How a small helical binder meets the Romboutsia IrrE N-terminal-like domain

Phe54 of the target is a good place to begin: an aromatic residue on a strand, flanked by the oily side chains of Ile52, Val58 and Ile60. Further along the same site lie Ile34, Leu36, Phe64, Phe66 and Tyr100, while Arg29, Lys32 and Lys62 bring positive charge. The target is an IrrE N-terminal-like domain-containing protein from Romboutsia, and the sequence shown may be one domain of it.

Target sequence: MPRSASSIRHIVRNLKLEYEGCSLEDIIRDRKIILLYTDDLEVDGAYGKFDIHFGNCVSISKQFIFINSKLDYYKRIYVLAHELGHAILHPDVNTIDQNYKPVIADCKIEMQAEIFASEFLLDDDSTLEYINLGVTNINQAKEQCVPVKYVDLKRKNLVYANFKIAF

The binder is a minibinder, a small protein of three helices. Helices 2 and 3 and the loop between them make nearly all the contacts.

Starting design: MKLTSKELAEKFESIDQAMEDLIEFYKKKGDENLAEDIEELREELLDAYEEAIKKGDSITSEDLKDILEITQIFGNYGGKN

A model of the two together, with the target as the first chain:
């Protein structure tokens, strides 16, 4: 089921409190998601949950995150956050098929993973400080080493949340 | 497709051996986290296999193909380095 931006913000806040001081890779590993880096991937990253059946009554499921090993450090970080978003928000929606080829996901599902990544990578307090100082979205993005689209999403959802609370 | 008990056991044992080889490969490569993840998956597969046998369920050649494909992920995506 699609999640609202407010719901995603709540999920990410709780996740960051639970895993204070942990890297994204630490979180992925603790949640028993298998993380694989490969240069054979045609996209930057992908998420899949695969079922393994042993006859009719016994099965197991395993979650995977695939990351293109050619990514530079900063791009790897926000791609990891995006794929973790799929694992947490939409565990049953794969972005890779059983032949390990990328699958185009629904645009709402992709947007929710983008919101997840923006909330994970960018803090409320620091973003509010940038806003109060008149720092542009582009300059915040440069300083925090993320695509400007994540700052755009963060500021939109943060301003909306603060407006709603005040009134 | 139906498999004899002997064929089933031989095929699963071969998959299990491949997983053990992958675990050792990644340990030697220094990737302790991936080796541990493969160890945990191996244990889950063994437990599920034994549970299905105990229940008398009919494990098929397609089921084993899916298990083999999962083990091949580690060879293809994790790198045979």

No measured affinities underlie what follows; structures and outcomes alike are computed predictions. Each trial applies its swaps to the template, meaning the best design so far, which at first is the starting design. Try to answer each question before reading on.

Trial 1. On the binder's helix 2, Ala48 packs against target Phe54, and Ala52 against Phe54 and Val58. On helix 3, Ile73 packs against Phe64 and Tyr100. How is the thermodynamic favourability of binding affected by Ala48His, Ala52Met and Ile73Ser together?

Prediction: It goes down, by a large margin. The model finds no reliable placement for the variant, so there are no new contacts to read. A plausible inference is that two larger side chains crowd the Phe54 area while polar serine suits an oily patch poorly. The template stays as it is.

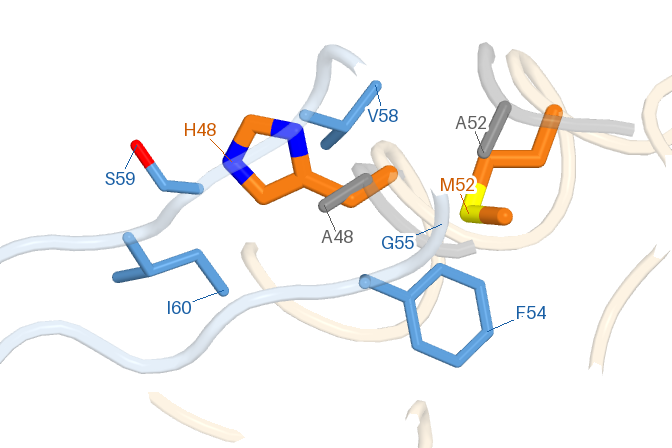
Close-up of Ala48His and Ala52Met near the target's Phe54, Gly55, Val58, Ser59 and Ile60, with old side chains gray, new ones orange and target residues blue. The close-ups each come from a single predicted structure, whose polar contacts are dashed; the discussion ignores those that don't recur across predictions.

Trial 2. Binder Ala9, on helix 1, has no steady contact with the target. Asn33, on helix 2, packs on Arg29 and hydrogen-bonds to it through its backbone; Tyr49 packs on Phe54. How would you characterise the impact of Ala9Ser, Asn33Asp and Tyr49Phe on the bound state?

Prediction: The bound state is essentially unaltered. Asp33 keeps the contacts of Asn33 and adds a salt bridge with Arg29, and Phe49 still packs on Phe54. The extra charge pair may add little because binder Glu36 and Asp37 already pair with Arg29. The template is unchanged.

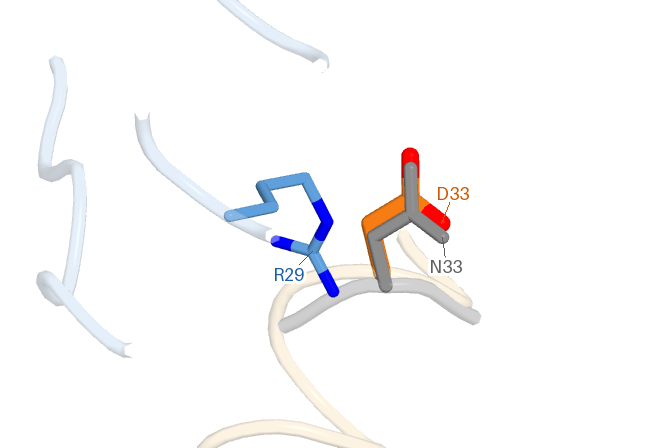
Close-up of Asn33Asp beside the target's Arg29.

Trial 3. Binder Asp37, on helix 2, forms a salt bridge with target Arg29, and Ala48 packs on Phe54. Would Asp37Asn plus Ala48Arg hurt how this binder sticks to the target?

Prediction: Yes, it's predicted to hurt, and badly. Asn37 now lies against Ile34, without the salt bridge. Arg48 reaches Phe54, Val58 and Ile60, but Tyr49 and Ala52 both lose Phe54, and Asn33 loses its backbone bond to Arg29. Perhaps the bulky arginine displaces its neighbors, though the two swaps cannot be separated. The template stands.

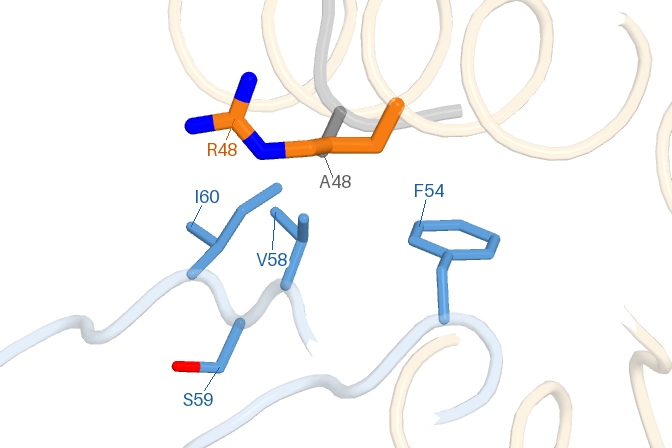
Close-up of Ala48Arg near the target's Phe54, Val58, Ser59 and Ile60.

Trial 4. In the binder's loop, Asp57 packs on target Gly55 and Asn56, and its side chain hydrogen-bonds to the backbone of Asn56 and Cys57. On helix 3, Phe74 packs on Ile34, Leu36 and Phe64. Statement: Asp57Thr with Phe74Ser would impair recognition of the target. True?

Prediction: True, recognition would be impaired, severely. No trustworthy pose emerges. Serine is too small and polar to replace phenylalanine among oily residues, which may be part of the reason; the share due to Asp57Thr is unknown. The template is kept.

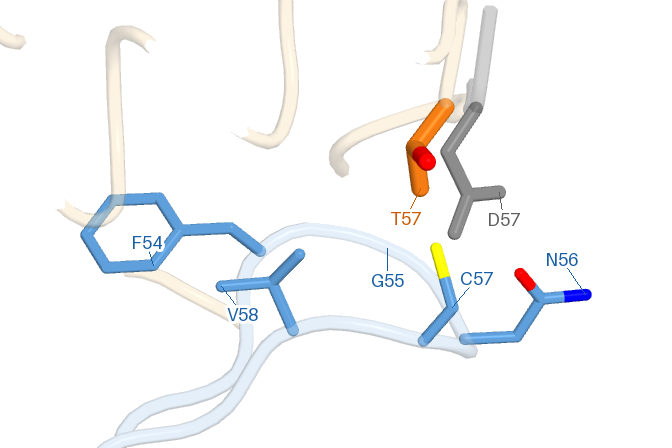
Close-up of Asp57Thr near the target's Phe54, Gly55, Asn56, Cys57 and Val58.

Trial 5. Asn33Asp returns, again where the binder's backbone bonds to Arg29, now beside Leu34Pro. Leu34, on helix 2, packs on target Leu36. Classify the Asn33Asp, Leu34Pro variant as affinity-enhancing, affinity-reducing, or neutral toward the target.

Prediction: Affinity-reducing, plainly. Asp33 again gains its salt bridge with Arg29, but Pro34 only grazes Arg29, Leu35 and Leu36. Binder Phe12 and Tyr26 pick up contacts, while Glu40 loses its salt bridge with Lys32. Since Asn33Asp also belongs to the neutral set of trial 2, suspicion falls on Leu34Pro, perhaps because rigid proline fills the space beside Leu36 less well. The template does not change.

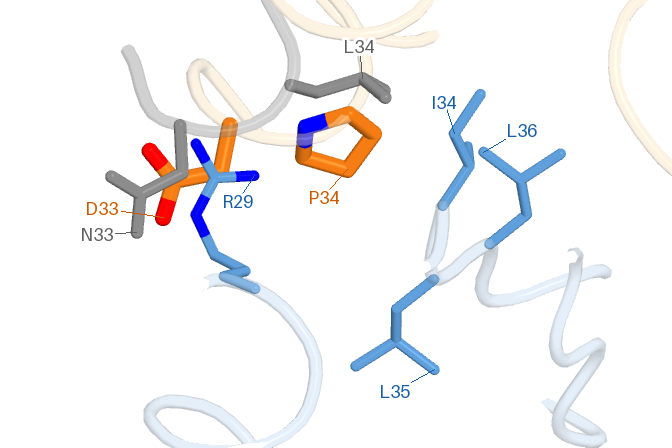
Close-up of Asn33Asp and Leu34Pro near the target's Arg29, Ile34, Leu35 and Leu36.

Trial 6. Leu34, which packs on target Leu36, becomes valine, and Ala52, which packs on Phe54 and Val58, does too. Is the Leu34Val, Ala52Val variant worth pursuing for binding?

Prediction: Not for binding; it's expected to be about unchanged. Val34 still covers Leu36, and Val52 keeps Phe54 but loses Val58. Elsewhere contacts are traded: Glu40 gives up Lys32, while Glu44 gains Ile60. Valine is smaller than leucine but just as oily, which may be why position 34 tolerates it. The template remains the starting design.

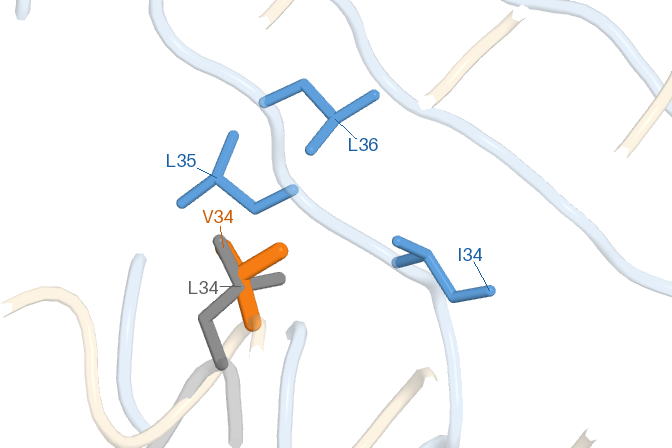
Close-up of Leu34Val near the target's Ile34, Leu35 and Leu36.

Trial 7. Three binder residues without steady target contacts change: Lys11 on helix 1, Glu32 at helix 2 and Asn76 on helix 3. How is the thermodynamic favourability of binding affected by Lys11Arg, Glu32Tyr and Asn76His?

Prediction: It goes down, clearly. His76 gains a hydrogen bond to target Asp40, while Arg11 and Tyr32 still touch nothing steadily. Meanwhile Ala52 and Ile59 lose Phe54. That lost oily contact may outweigh the new bond, but which swap is responsible is unclear. The template is retained.

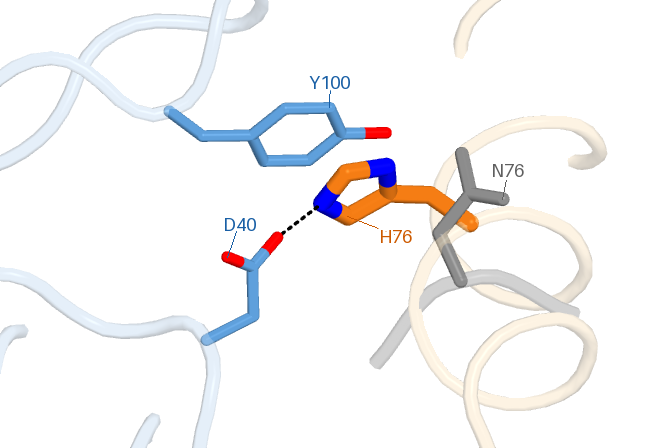
Close-up of Asn76His near the target's Asp40 and Tyr100.

Trial 8. On the binder's helix 2, Glu36 and Asp37 form salt bridges with target Arg29, and Glu44 with Lys62. How would you characterise the impact of Glu36Met, Asp37Glu and Glu44Arg on the bound state?

Prediction: The bound state is strongly destabilised. No dependable pose is found. Met36 has no charge to offer Arg29, and Arg44 would set positive against positive at Lys62, a likely source of trouble. Asp37Glu keeps its charge, so its part is harder to judge. The template holds.

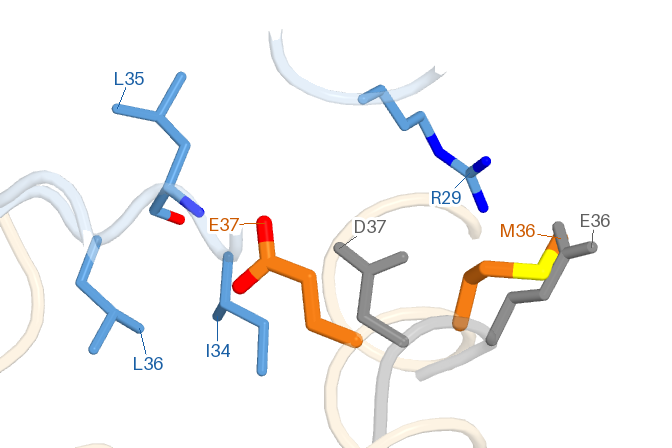
Close-up of Glu36Met and Asp37Glu, laid onto the earlier design's pose, near the target's Arg29, Ile34, Leu35 and Leu36.

Trial 9. The same two acids, Glu36 facing Arg29 and Glu44 facing Lys62, change differently. Would Glu36Gly plus Glu44Tyr hurt how this binder sticks to the target?

Prediction: Yes, it's predicted to hurt, by a wide margin. Again the model cannot place the complex with confidence. Neither glycine nor tyrosine carries the negative charge that paired with the target's basic residues, which probably matters here, though the swaps arrive together. The template is untouched.

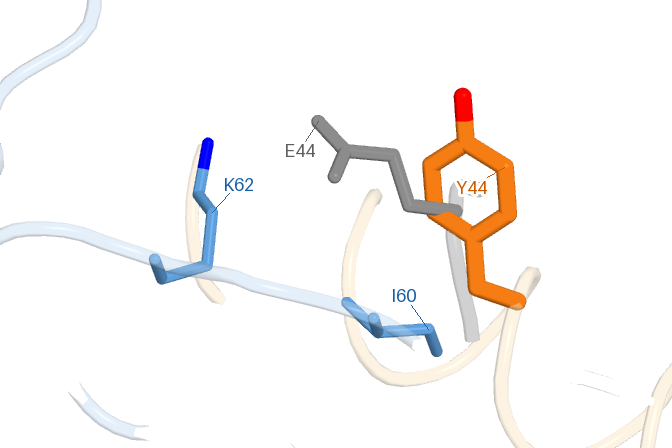
Close-up of Glu44Tyr near the target's Ile60 and Lys62.

Trial 10. Binder Leu41, on helix 2, packs on target Lys62, and Ile59, in the loop, packs on Phe54. Statement: Leu41Val with Ile59Glu would impair recognition of the target. True?

Prediction: True, recognition would be impaired, heavily. The modelled interface is too uncertain to yield contacts. Putting a charged glutamate where an oily residue met Phe54 is a likely problem; the effect of the milder Leu41Val is not isolated. The template carries on.

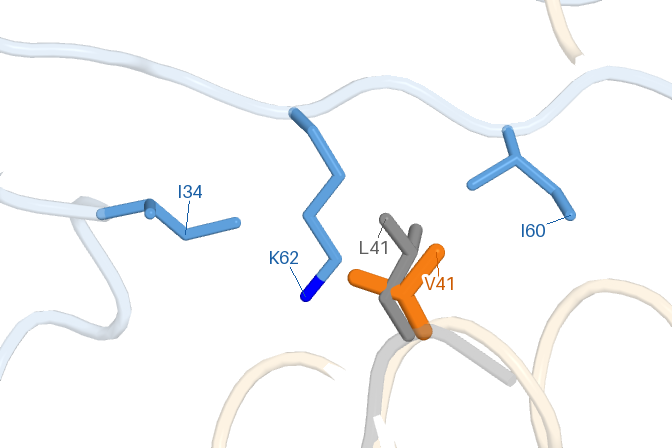
Close-up of Leu41Val near the target's Ile34, Ile60 and Lys62.

Trial 11. Three swaps fall on the binder's helix 3. Asp66 has no steady contact, Ile70 packs on target Phe50 and Ile52, and Tyr77 packs on Leu36, Thr38, Phe66 and Tyr100. Classify the Asp66Glu, Ile70Val, Tyr77Phe variant as affinity-enhancing, affinity-reducing, or neutral toward the target.

Prediction: Affinity-enhancing, clearly. Glu66 now packs on Ile52 and His53 and hydrogen-bonds to His53, both its backbone and its side chain. Val70 packs on Ile52 and Phe64, and Phe77 keeps all but Leu36. The longer acid probably reaches what aspartate could not, though the gain belongs to the set. All three swaps enter the template.

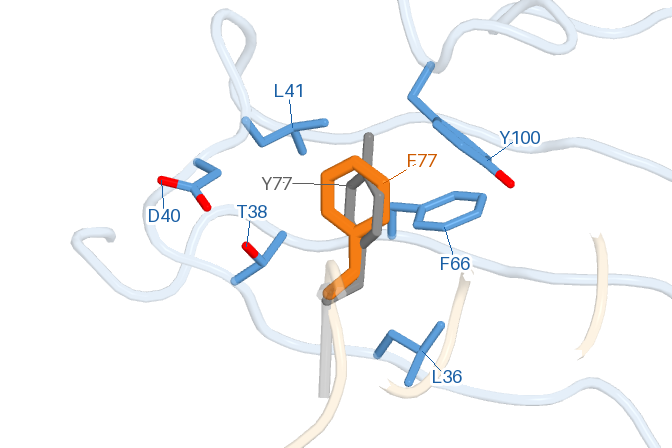
Close-up of Tyr77Phe near the target's Leu36, Thr38, Asp40, Leu41, Phe66 and Tyr100.

Trial 12. Leu34Val returns on this new template, where Leu34 packs on target Leu36. Its partner is Leu45Ser, also on helix 2; Leu45 packs on Ile52, Phe54 and Ile60. Is the Leu34Val, Leu45Ser variant worth pursuing for binding?

Prediction: Yes, it is expected to bind better. Val34 holds Leu36, while Ser45 merely brushes Phe54 and Ile60. Glu44 now packs on Ile60 and Phe74 on Leu36, but Ala52 loses Val58. These contacts do not really explain the gain, since a sizeable oily contact shrinks. Both swaps join the template.

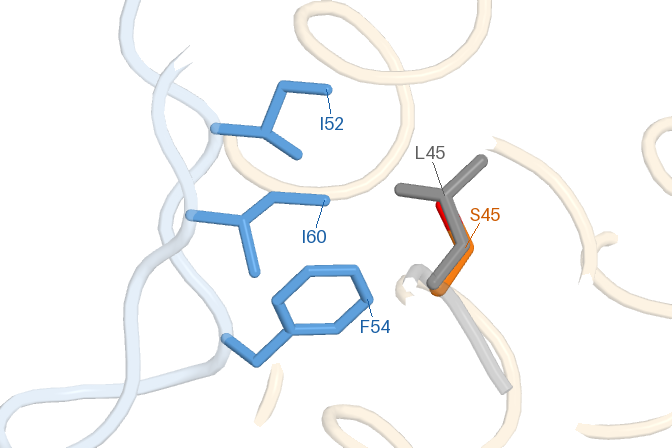
Close-up of Leu45Ser near the target's Ile52, Phe54 and Ile60.

Trial 13. Binder Ala52 packs on target Phe54, and Glu66 packs on Ile52 and His53 with hydrogen bonds to His53. How is the thermodynamic favourability of binding affected by Ala52Gly and Glu66Gly?

Prediction: It goes down, plainly. Gly52 touches nothing steadily, and Gly66 only skims Ile52. Nearby, Glu51 loses Val58 and Asp57 loses its bond to the backbone of Asn56. Glycine has no side chain to replace either contact, a likely reason for the loss. The template stays put.

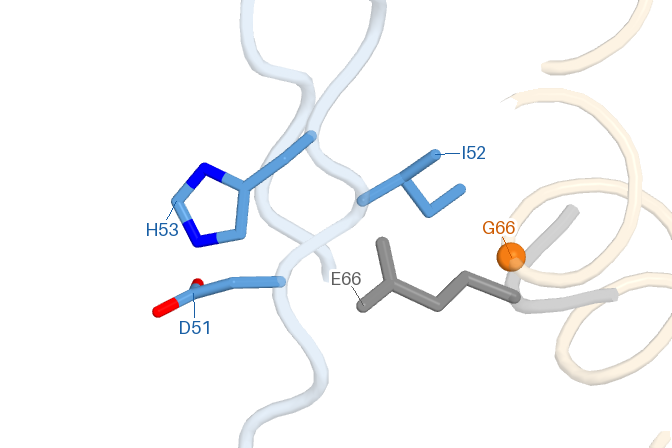
Close-up of Glu66Gly near the target's Asp51, Ile52 and His53.

Trial 14. Binder Asp37 pairs with target Arg29 and packs on Ile34, Lys55 lightly touches Cys57 and Val58, and loop residue Ile59 packs on Phe54. How would you characterise the impact of Asp37Gln, Lys55Glu and Ile59Leu on the bound state?

Prediction: The bound state is destabilised, a plain loss. Gln37 keeps Ile34 but, being neutral, cannot form the salt bridge. Glu36 also loses Arg29. Glu55 packs on Cys57, and Leu59 makes only slight contact with Phe54 and Gly55, although Phe12 and Leu64 now reach Phe54. Weaker charge pairing at Arg29 may contribute. The template is not replaced.

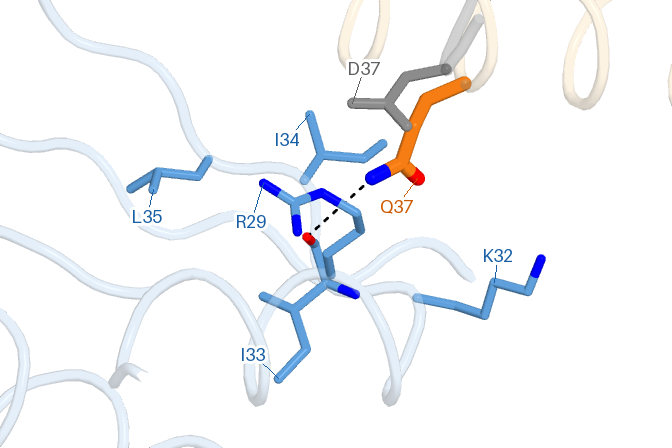
Close-up of Asp37Gln near the target's Arg29, Lys32, Ile33, Ile34 and Leu35.

Trial 15. On the binder's helix 3, Ile67 packs on target Ile52, and Asn76 lightly touches Asp40 and Tyr100. Would Ile67Leu plus Asn76His hurt how this binder sticks to the target?

Prediction: No, it should help, actually, and clearly. Leu67 keeps Ile52, and His76 now packs on Tyr100. Two aromatic rings in contact may explain some of the gain, but Ile67Leu is not tested apart. Both swaps enter the template.

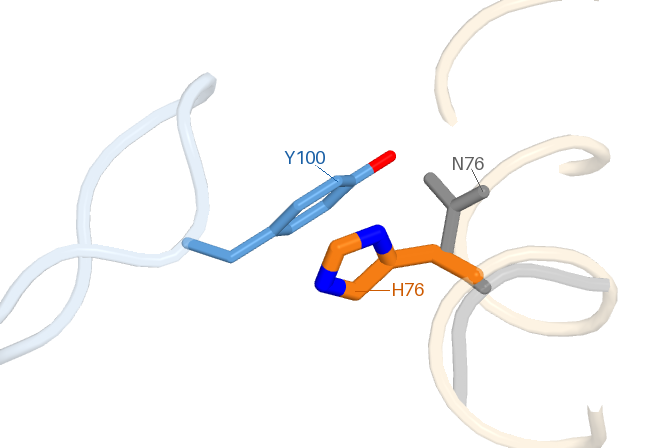
Close-up of Asn76His near the target's Tyr100.

The template now stands as the overall best, predicted to bind far better than the starting design. It carries Leu34Val, Leu45Ser, Asp66Glu, Ile67Leu, Ile70Val, Asn76His and Tyr77Phe.

Final design: MKLTSKELAEKFESIDQAMEDLIEFYKKKGDENVAEDIEELREESLDAYEEAIKKGDSITSEDLKELLEVTQIFGHFGGKN

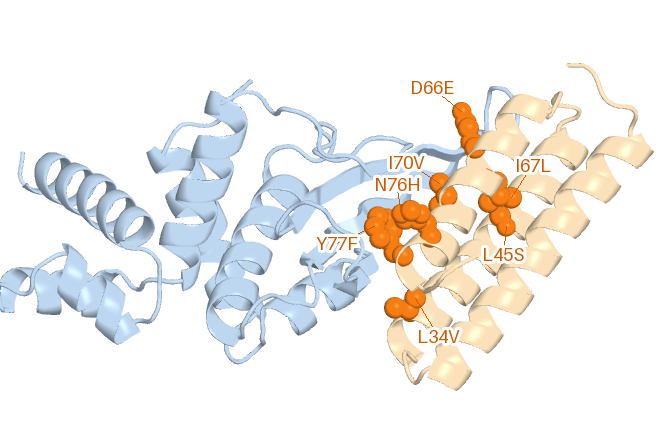
The whole final complex, with the target pale blue, the binder pale orange and the side chains that differ from the start as orange spheres.

What does this target want from a binder? The predictions favor an oily helix 3: leucine at 67, valine at 70, isoleucine at 73 and phenylalanine at 74 and 77, covering Ile52, Phe64, Phe66 and Tyr100. Serine at 73 or 74 appears only in sets that fare far worse. Glutamate at 66 suits His53, and histidine at 76 can meet Tyr100, though the same histidine also sits in a losing set.

On helix 2, the predictions favor acids facing the target's basic residues: Glu36 for Arg29 and Glu44 for Lys62. Every set that changes them does far worse, though they always change together. Asp37 is best left alone, since all its replacements sit in losing sets, even if its final contact is with Ile34 rather than Arg29. Position 34 accepts leucine or valine against Leu36, but probably not proline.

Around Phe54, small is safer. Ala48 fares badly as histidine or arginine, always in company; Ala52 tolerates valine, while methionine and glycine appear in losing sets. Loop residue Ile59 looks best kept, as does Asp57, which holds the backbone of Asn56 and Cys57. Serine at 45 is a reminder that a better prediction need not come with more visible contact.